The site on this tail assembly protein poses a mixed chemical problem. Its helices carry apolar side chains close to charged ones, and the adjoining loops expose polar backbone, so a binder must cover the hydrophobic surface without stranding polar groups away from water. Variants of a nanobody (VHH) were compared against this site, each made from the best design so far. All structures and outcomes described here were computed from models of the interface, and none was measured.

Target sequence: MTEDVIVKMEDMRTLRYCSRGVREFFERHNLDYSSFLQHGISGKELLSASGNDAMAAAAVEVAHGRKQ

Starting nanobody sequence: EVQLVESGGGVVQPGGSLRLSCAASGFTVSKNLMYWYRQAAGIERELIASITSYGLIGYVDSVKGRFTISRDNSENTMYLQMNSLRAEDTGLYYCAALIRDRSTGGLTEYWGQGTLVTVSS

Structure prediction before any mutation:
């Protein structure tokens, strides 16, 4: 069990996603990309909005590793 | 030495099933983020399924309900069960792991060589 975490662009880059790919992901799931760049996004929100997308699940773990 | 070896690919008819295996050495599958990519001709790689070190599982929308990721700690192997296969699932499938290097603290991604899945009628 893990507490919520804020996912940031650096977590996506660790997974080798480019900015275009991340923007397209956010657009597909009606998420605010500009807000993400400024503030990050809650891991719980990212998972919920994307229906537990594979990238979202991976990014959440990367973010948890960064927090520690 | 970290190694990942995929197997289980082949040619199947639409609606068929395949089970891919990713045998791991040099690290413990249950303690690391692991995932499957696929790549079809002329298309960028697609992250289709992931399983975190704490058991959270994610799928891309196009495979939800058809594919199941799992792992077997006793065999140190990750699996992808693929059911209801479609022509668009054709591609090279490879597994990956993201592993933290204790000496540097850095994260390193490892990939296998890939296993080909062809869905044709």

Residues are numbered sequentially along each chain, not by an antibody scheme, and all mutations were in the binder.

## Step 1: position 54

The first mutation put tryptophan in place of Tyr54, a CDR2 residue that lay against target Thr2, Glu61 and His64. Predicted binding was stronger, and the mutation was kept. Tryptophan retained target Glu61 and His64 and exchanged Thr2 for Met1 and Val60, suggesting that its larger ring covered more apolar surface.

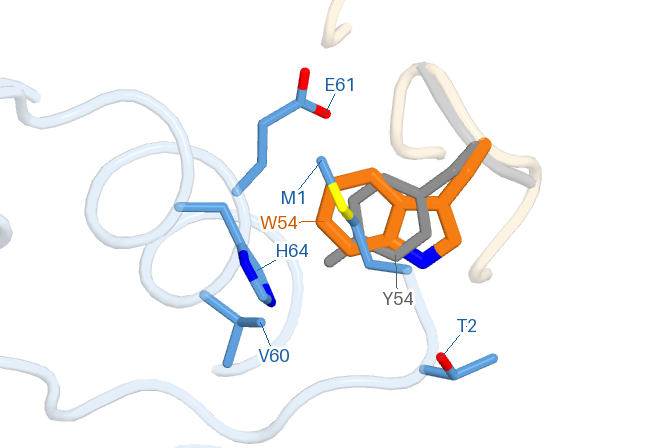
Tryptophan (orange) in place of Tyr54 (gray), with target Met1, Thr2, Val60, Glu61 and His64 in blue. Dashes in these pictures mark polar contacts in a single prediction; only those that persist from model to model count as bonds in the text.

## Step 2: position 58

Threonine was tried in place of Gly58 in CDR2, which only grazed target Asn52, Asp53, Ala54 and Ala57. The modelled interface deteriorated sharply, and glycine stayed. No reliable binding arrangement emerged, possibly because there was no room for a side chain so near the target.

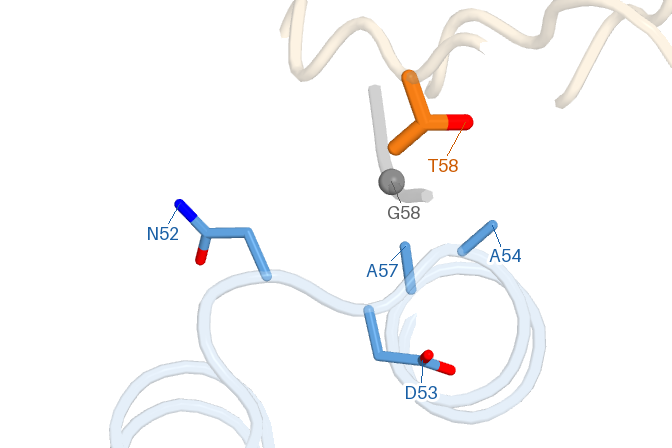
Threonine in place of Gly58, with target Asn52, Asp53, Ala54 and Ala57.

## Step 3: position 35

In CDR1, phenylalanine went in place of Tyr35, which rested on target Leu15. Predicted binding was essentially unchanged, and tyrosine was retained. The new ring touched target Leu15 and Ala58, while binder Asp61 came close to the like-charged target Asp53. The hydroxyl therefore appeared dispensable.

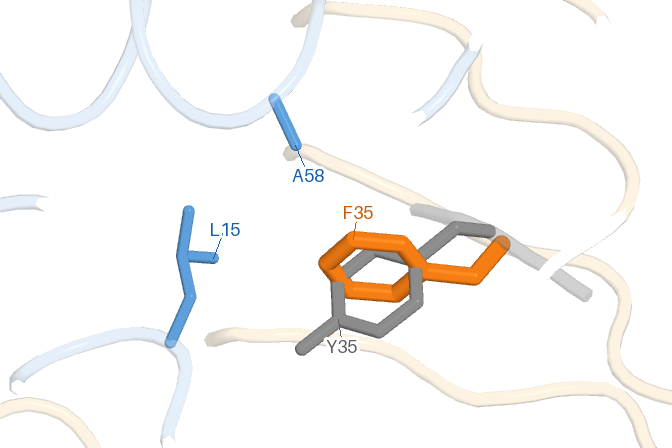
Phenylalanine in place of Tyr35, with target Leu15 and Ala58.

## Step 4: position 98

Tryptophan was introduced in place of Leu98, a CDR3 residue in contact with target Thr14. This variant was predicted to bind worse and was set aside. Tryptophan reached target Leu15 as well as Thr14, but binder Leu107 lost its own contact with Thr14. The bulky ring may have crowded its neighbors.

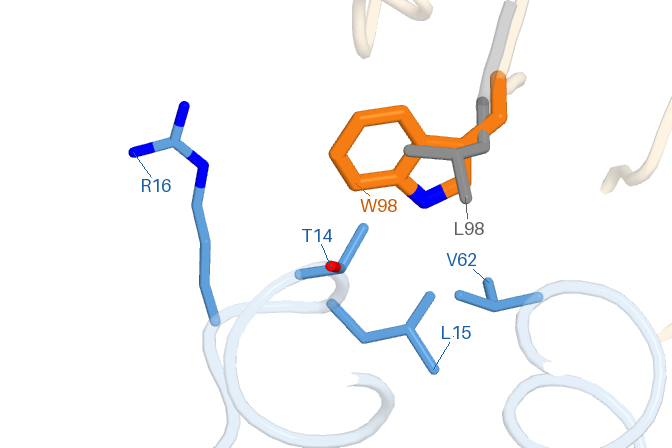
Tryptophan in place of Leu98, with target Thr14, Leu15, Arg16 and Val62.

## Step 5: position 53

Glycine was put in place of Ser53 in CDR2, which hydrogen-bonded to target Glu61 through both backbone and side chain. The mutation was predicted to impair binding severely and was dropped. The complex could not be modelled with confidence. Glycine lacks the hydroxyl and may also have loosened the loop that presented the backbone to the carboxylate.

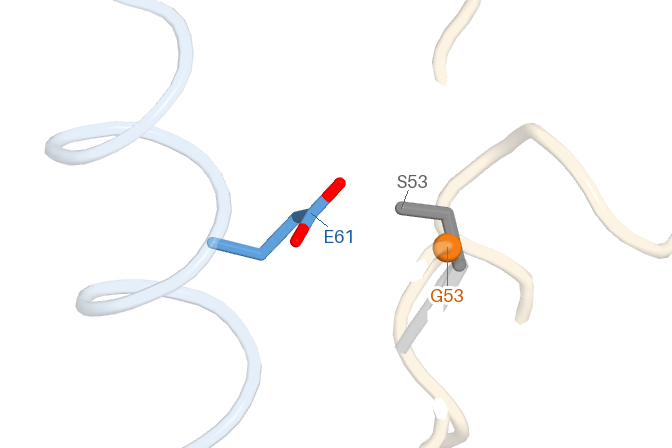
Glycine in place of Ser53, with target Glu61.

## Step 6: position 52

This step placed histidine in place of Thr52, a CDR2 residue lying against target Ala57 and Glu61. Predicted binding was far weaker, so threonine remained. The binder's placement became uncertain, perhaps because an imidazole ring needed more room than the target helix allowed.

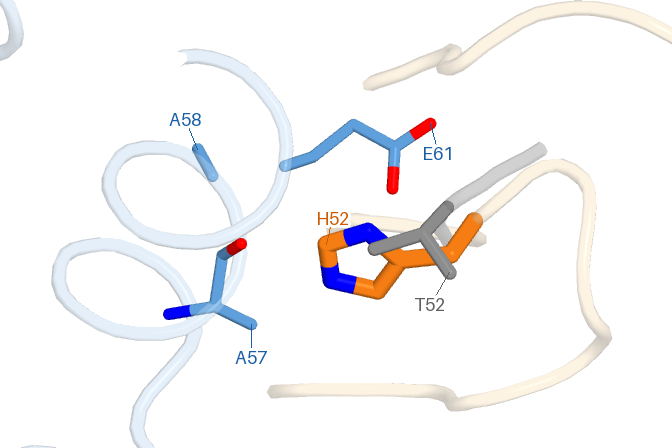
Histidine in place of Thr52, with target Ala57, Ala58 and Glu61.

## Step 7: position 33

Tyrosine was tested in place of Leu33 in CDR1, which contacted target Ala58 and Glu61. The variant was predicted to bind much worse and was discarded. It gave no dependable structure from which to read contacts, but a space suited to leucine plausibly could not hold a longer, rigid side chain.

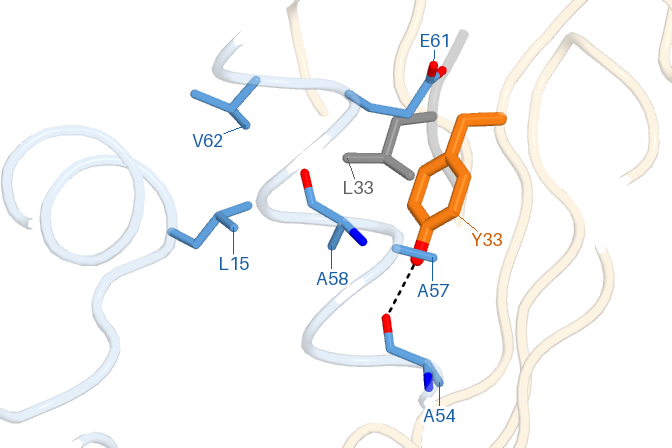
Tyrosine in place of Leu33, with target Leu15, Ala54, Ala57, Ala58, Glu61 and Val62.

## Step 8: positions 98 and 106

Two CDR3 mutations came together: isoleucine in place of Leu98, which touched target Thr14, and arginine in place of Gly106, which had no consistent target contact. The modelled interface improved, and both were carried forward.

Ile98 lay against target Leu15, while Arg106 found no regular partner. Binder Leu107 moved from target Thr14 to Val62. In the framework, binder Arg45 met target Arg16, and the backbone of binder Leu47 hydrogen-bonded to target Tyr17. The binder may have settled differently on the site, though neither mutation can be credited alone.

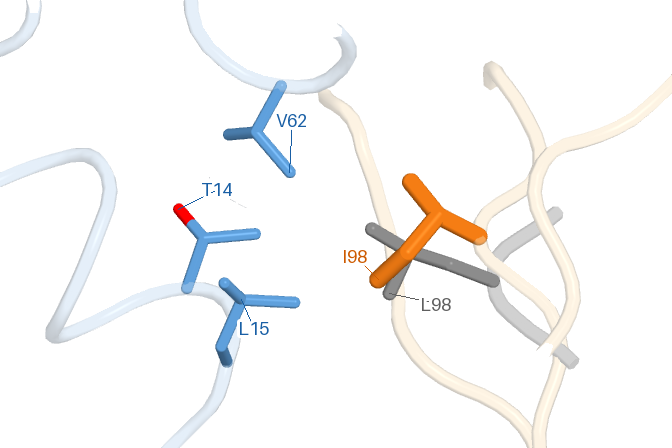
Isoleucine in place of Leu98, with target Thr14, Leu15 and Val62.

## Step 9: position 98

Valine went in place of Ile98, which now rested on target Leu15. Predicted binding was weaker, and isoleucine stayed. One carbon smaller, valine scarcely reached Leu15. Together with the tryptophan result, this suggested a preference for an apolar side chain of intermediate size.

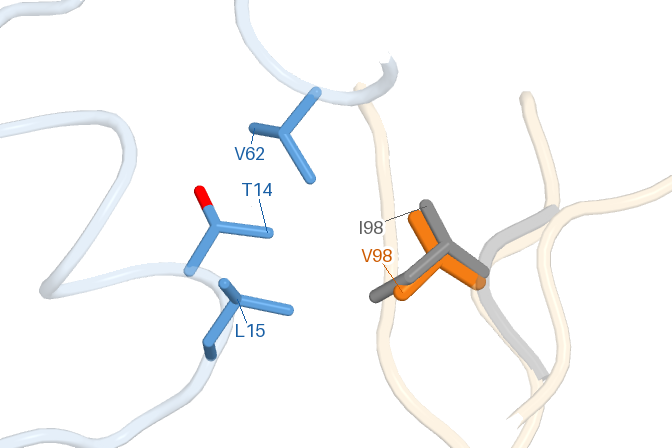
Valine in place of Ile98, with target Thr14, Leu15 and Val62.

## Step 10: positions 33 and 35

Lysine in place of Leu33, which touched target Ala58 and Glu61, was combined with phenylalanine in place of Tyr35, which touched target Leu15. The pair was predicted to impair binding greatly, and neither was kept. No trustworthy complex resulted. Because phenylalanine alone had been neutral in an earlier background, the likelier cause was lysine, a long, charged residue at a packing position.

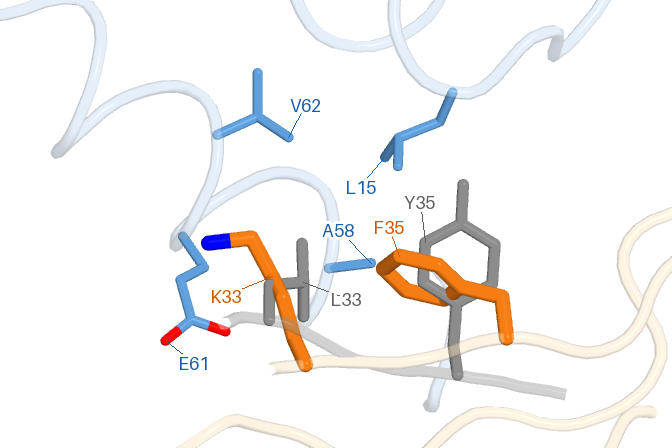
Lysine in place of Leu33 and phenylalanine in place of Tyr35, with target Leu15, Ala58, Glu61 and Val62.

## Step 11: position 57

Tyrosine was introduced in place of Ile57, a CDR2 residue that only brushed target Asn52. The modelled interface deteriorated markedly, and isoleucine was retained. Tyrosine made the same marginal contact, so the contacts did not explain the result.

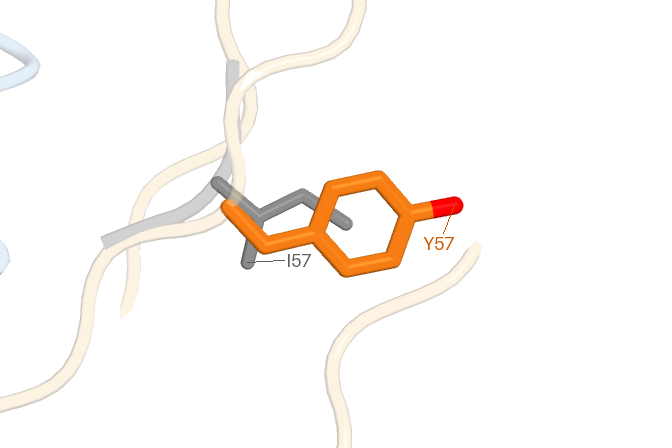
Tyrosine in place of Ile57, with no target residue close enough to be drawn.

## Step 12: position 33

Arginine was tried in place of Leu33, the CDR1 contact with target Ala58 and Glu61. Predicted binding was much weaker, and leucine remained. The binder had no well-defined position on the target. Although arginine could in principle pair with target Glu61, compact apolar packing seemed to matter more here than opposite charge.

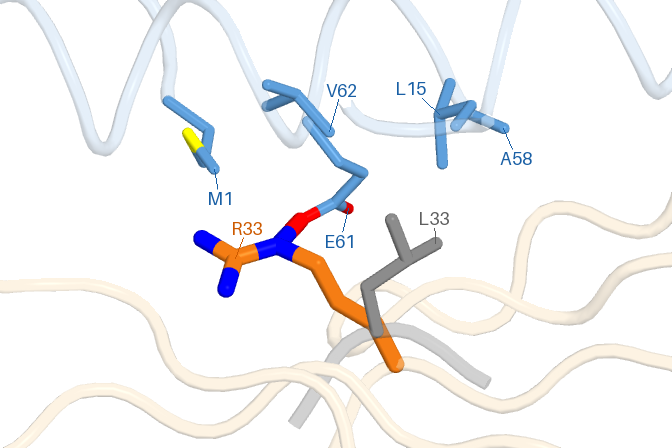
Arginine in place of Leu33, with target Met1, Leu15, Ala58, Glu61 and Val62.

## Step 13: position 52

Lysine was put in place of Thr52, which sat against target Ala57 and Glu61. The variant was predicted to bind far worse and was not pursued. Its docking was uncertain, as with histidine, consistent with a position too confined for larger side chains.

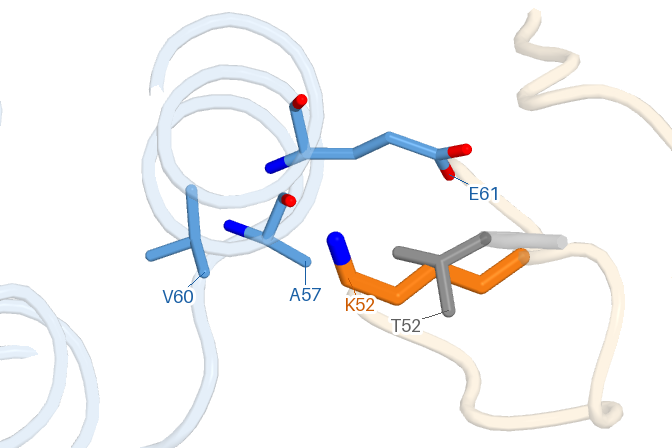
Lysine in place of Thr52, laid onto the earlier design's pose, with target Ala57, Val60 and Glu61.

## Step 14: position 107

In CDR3, glutamine was tested in place of Leu107, which by then lay against target Val62 and Gly65. The mutation was predicted to improve binding and became part of the best design so far. Glutamine preserved both contacts and added a hydrogen bond to the backbone of target Val62, although binder Leu47 lost its backbone bond to target Tyr17. An amide probably suited this spot near the end of a helix, where carbonyls are often available to a donor.

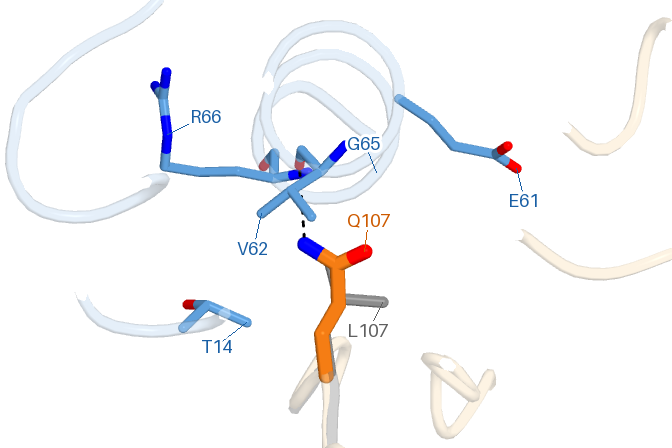
Glutamine in place of Leu107, with target Thr14, Glu61, Val62, Gly65 and Arg66.

## Step 15: position 59

Phenylalanine went in place of Tyr59 in CDR2, whose backbone hydrogen-bonded to that of target Asn52 and Ala54. The variant was predicted to bind about equally well, and tyrosine stayed. The bonds persisted, as expected of interactions that do not involve the side chain.

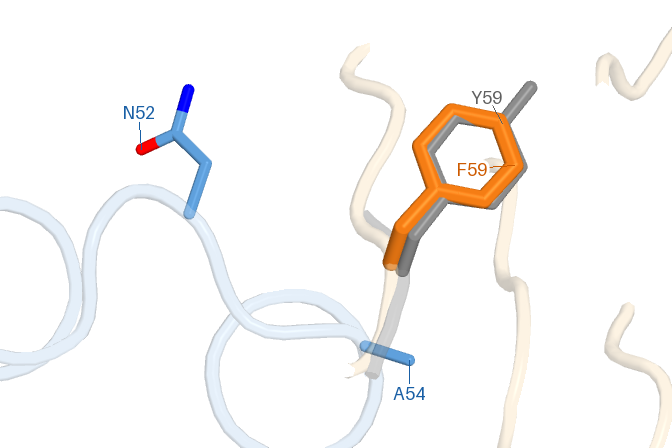
Phenylalanine in place of Tyr59, with target Asn52 and Ala54.

## Step 16: position 33

Tyrosine in place of Leu33 was next examined alongside the altered CDR3, with leucine still touching target Ala58 and Glu61 beforehand. The modelled interface deteriorated severely, and the mutation was dropped. Again no credible binding mode appeared, suggesting that the CDR3 changes had made no room for the ring.

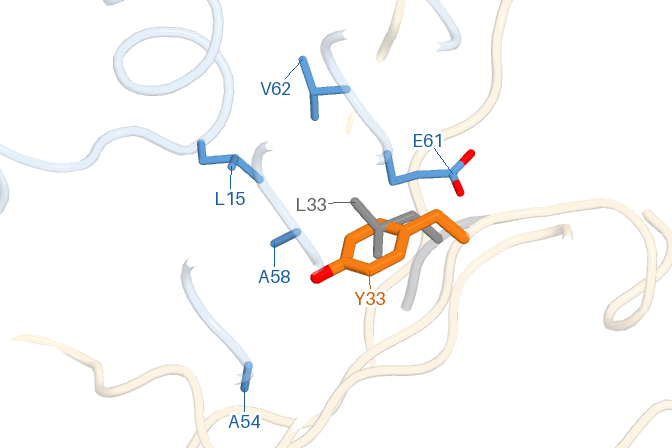
Tyrosine in place of Leu33, with target Leu15, Ala54, Ala58, Glu61 and Val62.

## Step 17: position 54

Leucine was introduced in place of Trp54, which covered target Val60, Glu61 and His64. Predicted binding was weaker, so tryptophan was kept. Leucine made only glancing contact with target Glu61, and binder Ile98 lost a contact with target Val62. A broad aromatic face apparently spanned this stretch of helix better.

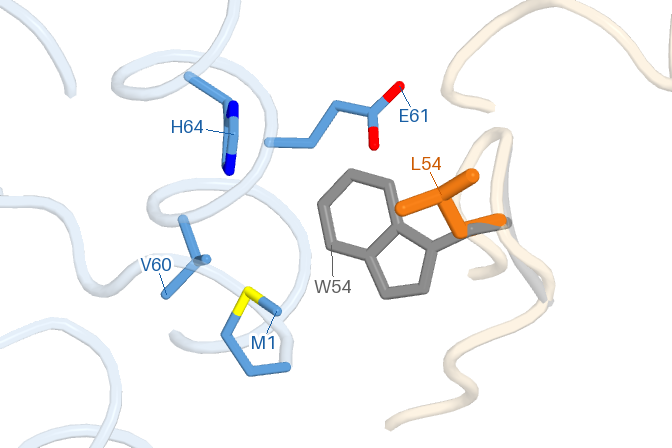
Leucine in place of Trp54, with target Met1, Val60, Glu61 and His64.

## Step 18: position 56

Phenylalanine was tried in place of Leu56, a CDR2 residue resting on target Leu47 and Ala57. Predicted binding hardly changed, and leucine was retained. The ring kept both contacts and added target Asn52. Binder Trp54 gained target Thr2, but binder Thr52 lost target Ala57, so gains and losses may have cancelled.

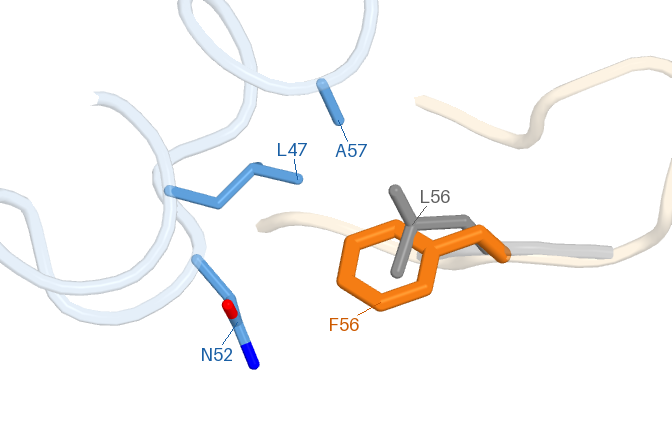
Phenylalanine in place of Leu56, with target Leu47, Asn52 and Ala57.

## The resulting design

The best design overall came from step 14 and was predicted to bind far better than the start, with a confidently modelled interface. It carried tryptophan in place of Tyr54, isoleucine in place of Leu98, arginine in place of Gly106 and glutamine in place of Leu107.

Final nanobody sequence: EVQLVESGGGVVQPGGSLRLSCAASGFTVSKNLMYWYRQAAGIERELIASITSWGLIGYVDSVKGRFTISRDNSENTMYLQMNSLRAEDTGLYYCAAIIRDRSTGRQTEYWGQGTLVTVSS

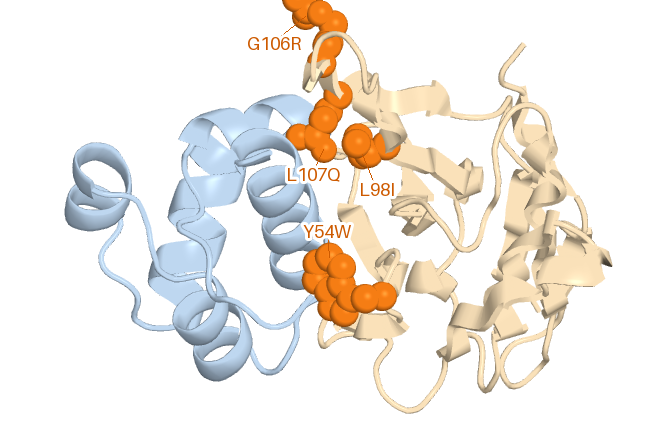
The whole final complex, with the target pale blue, the binder pale orange and side chains that differ from the start as orange spheres.

## What this target wants from a binder

The predictions favored a close fit along the target helix bearing Glu61. On the binder, this meant leucine at 33, compact threonine at 52, a hydrogen-bonding serine at 53, a large aromatic ring at 54 and glycine at 58. In CDR3, they favored a medium-sized aliphatic residue at 98, against target Leu15 and Val62, and an amide at 107 that could reach the target backbone.

Around this core, binder Glu44 and Glu109 formed salt bridges with target Arg20 and Arg16, respectively, and binder Arg45, Ser50, Lys64 and Arg100 hydrogen-bonded to the target backbone, although none of these was varied. Binder positions 35, 56 and 59 accepted phenylalanine without predicted gain.

The predictions argued against enlarging binder positions 33, 52, 57 or 58, removing the hydroxyl at 53, shrinking 54, or using tryptophan or valine at 98. In particular, they disfavored long, positively charged side chains at 33 and 52, despite the nearby negative charge of target Glu61.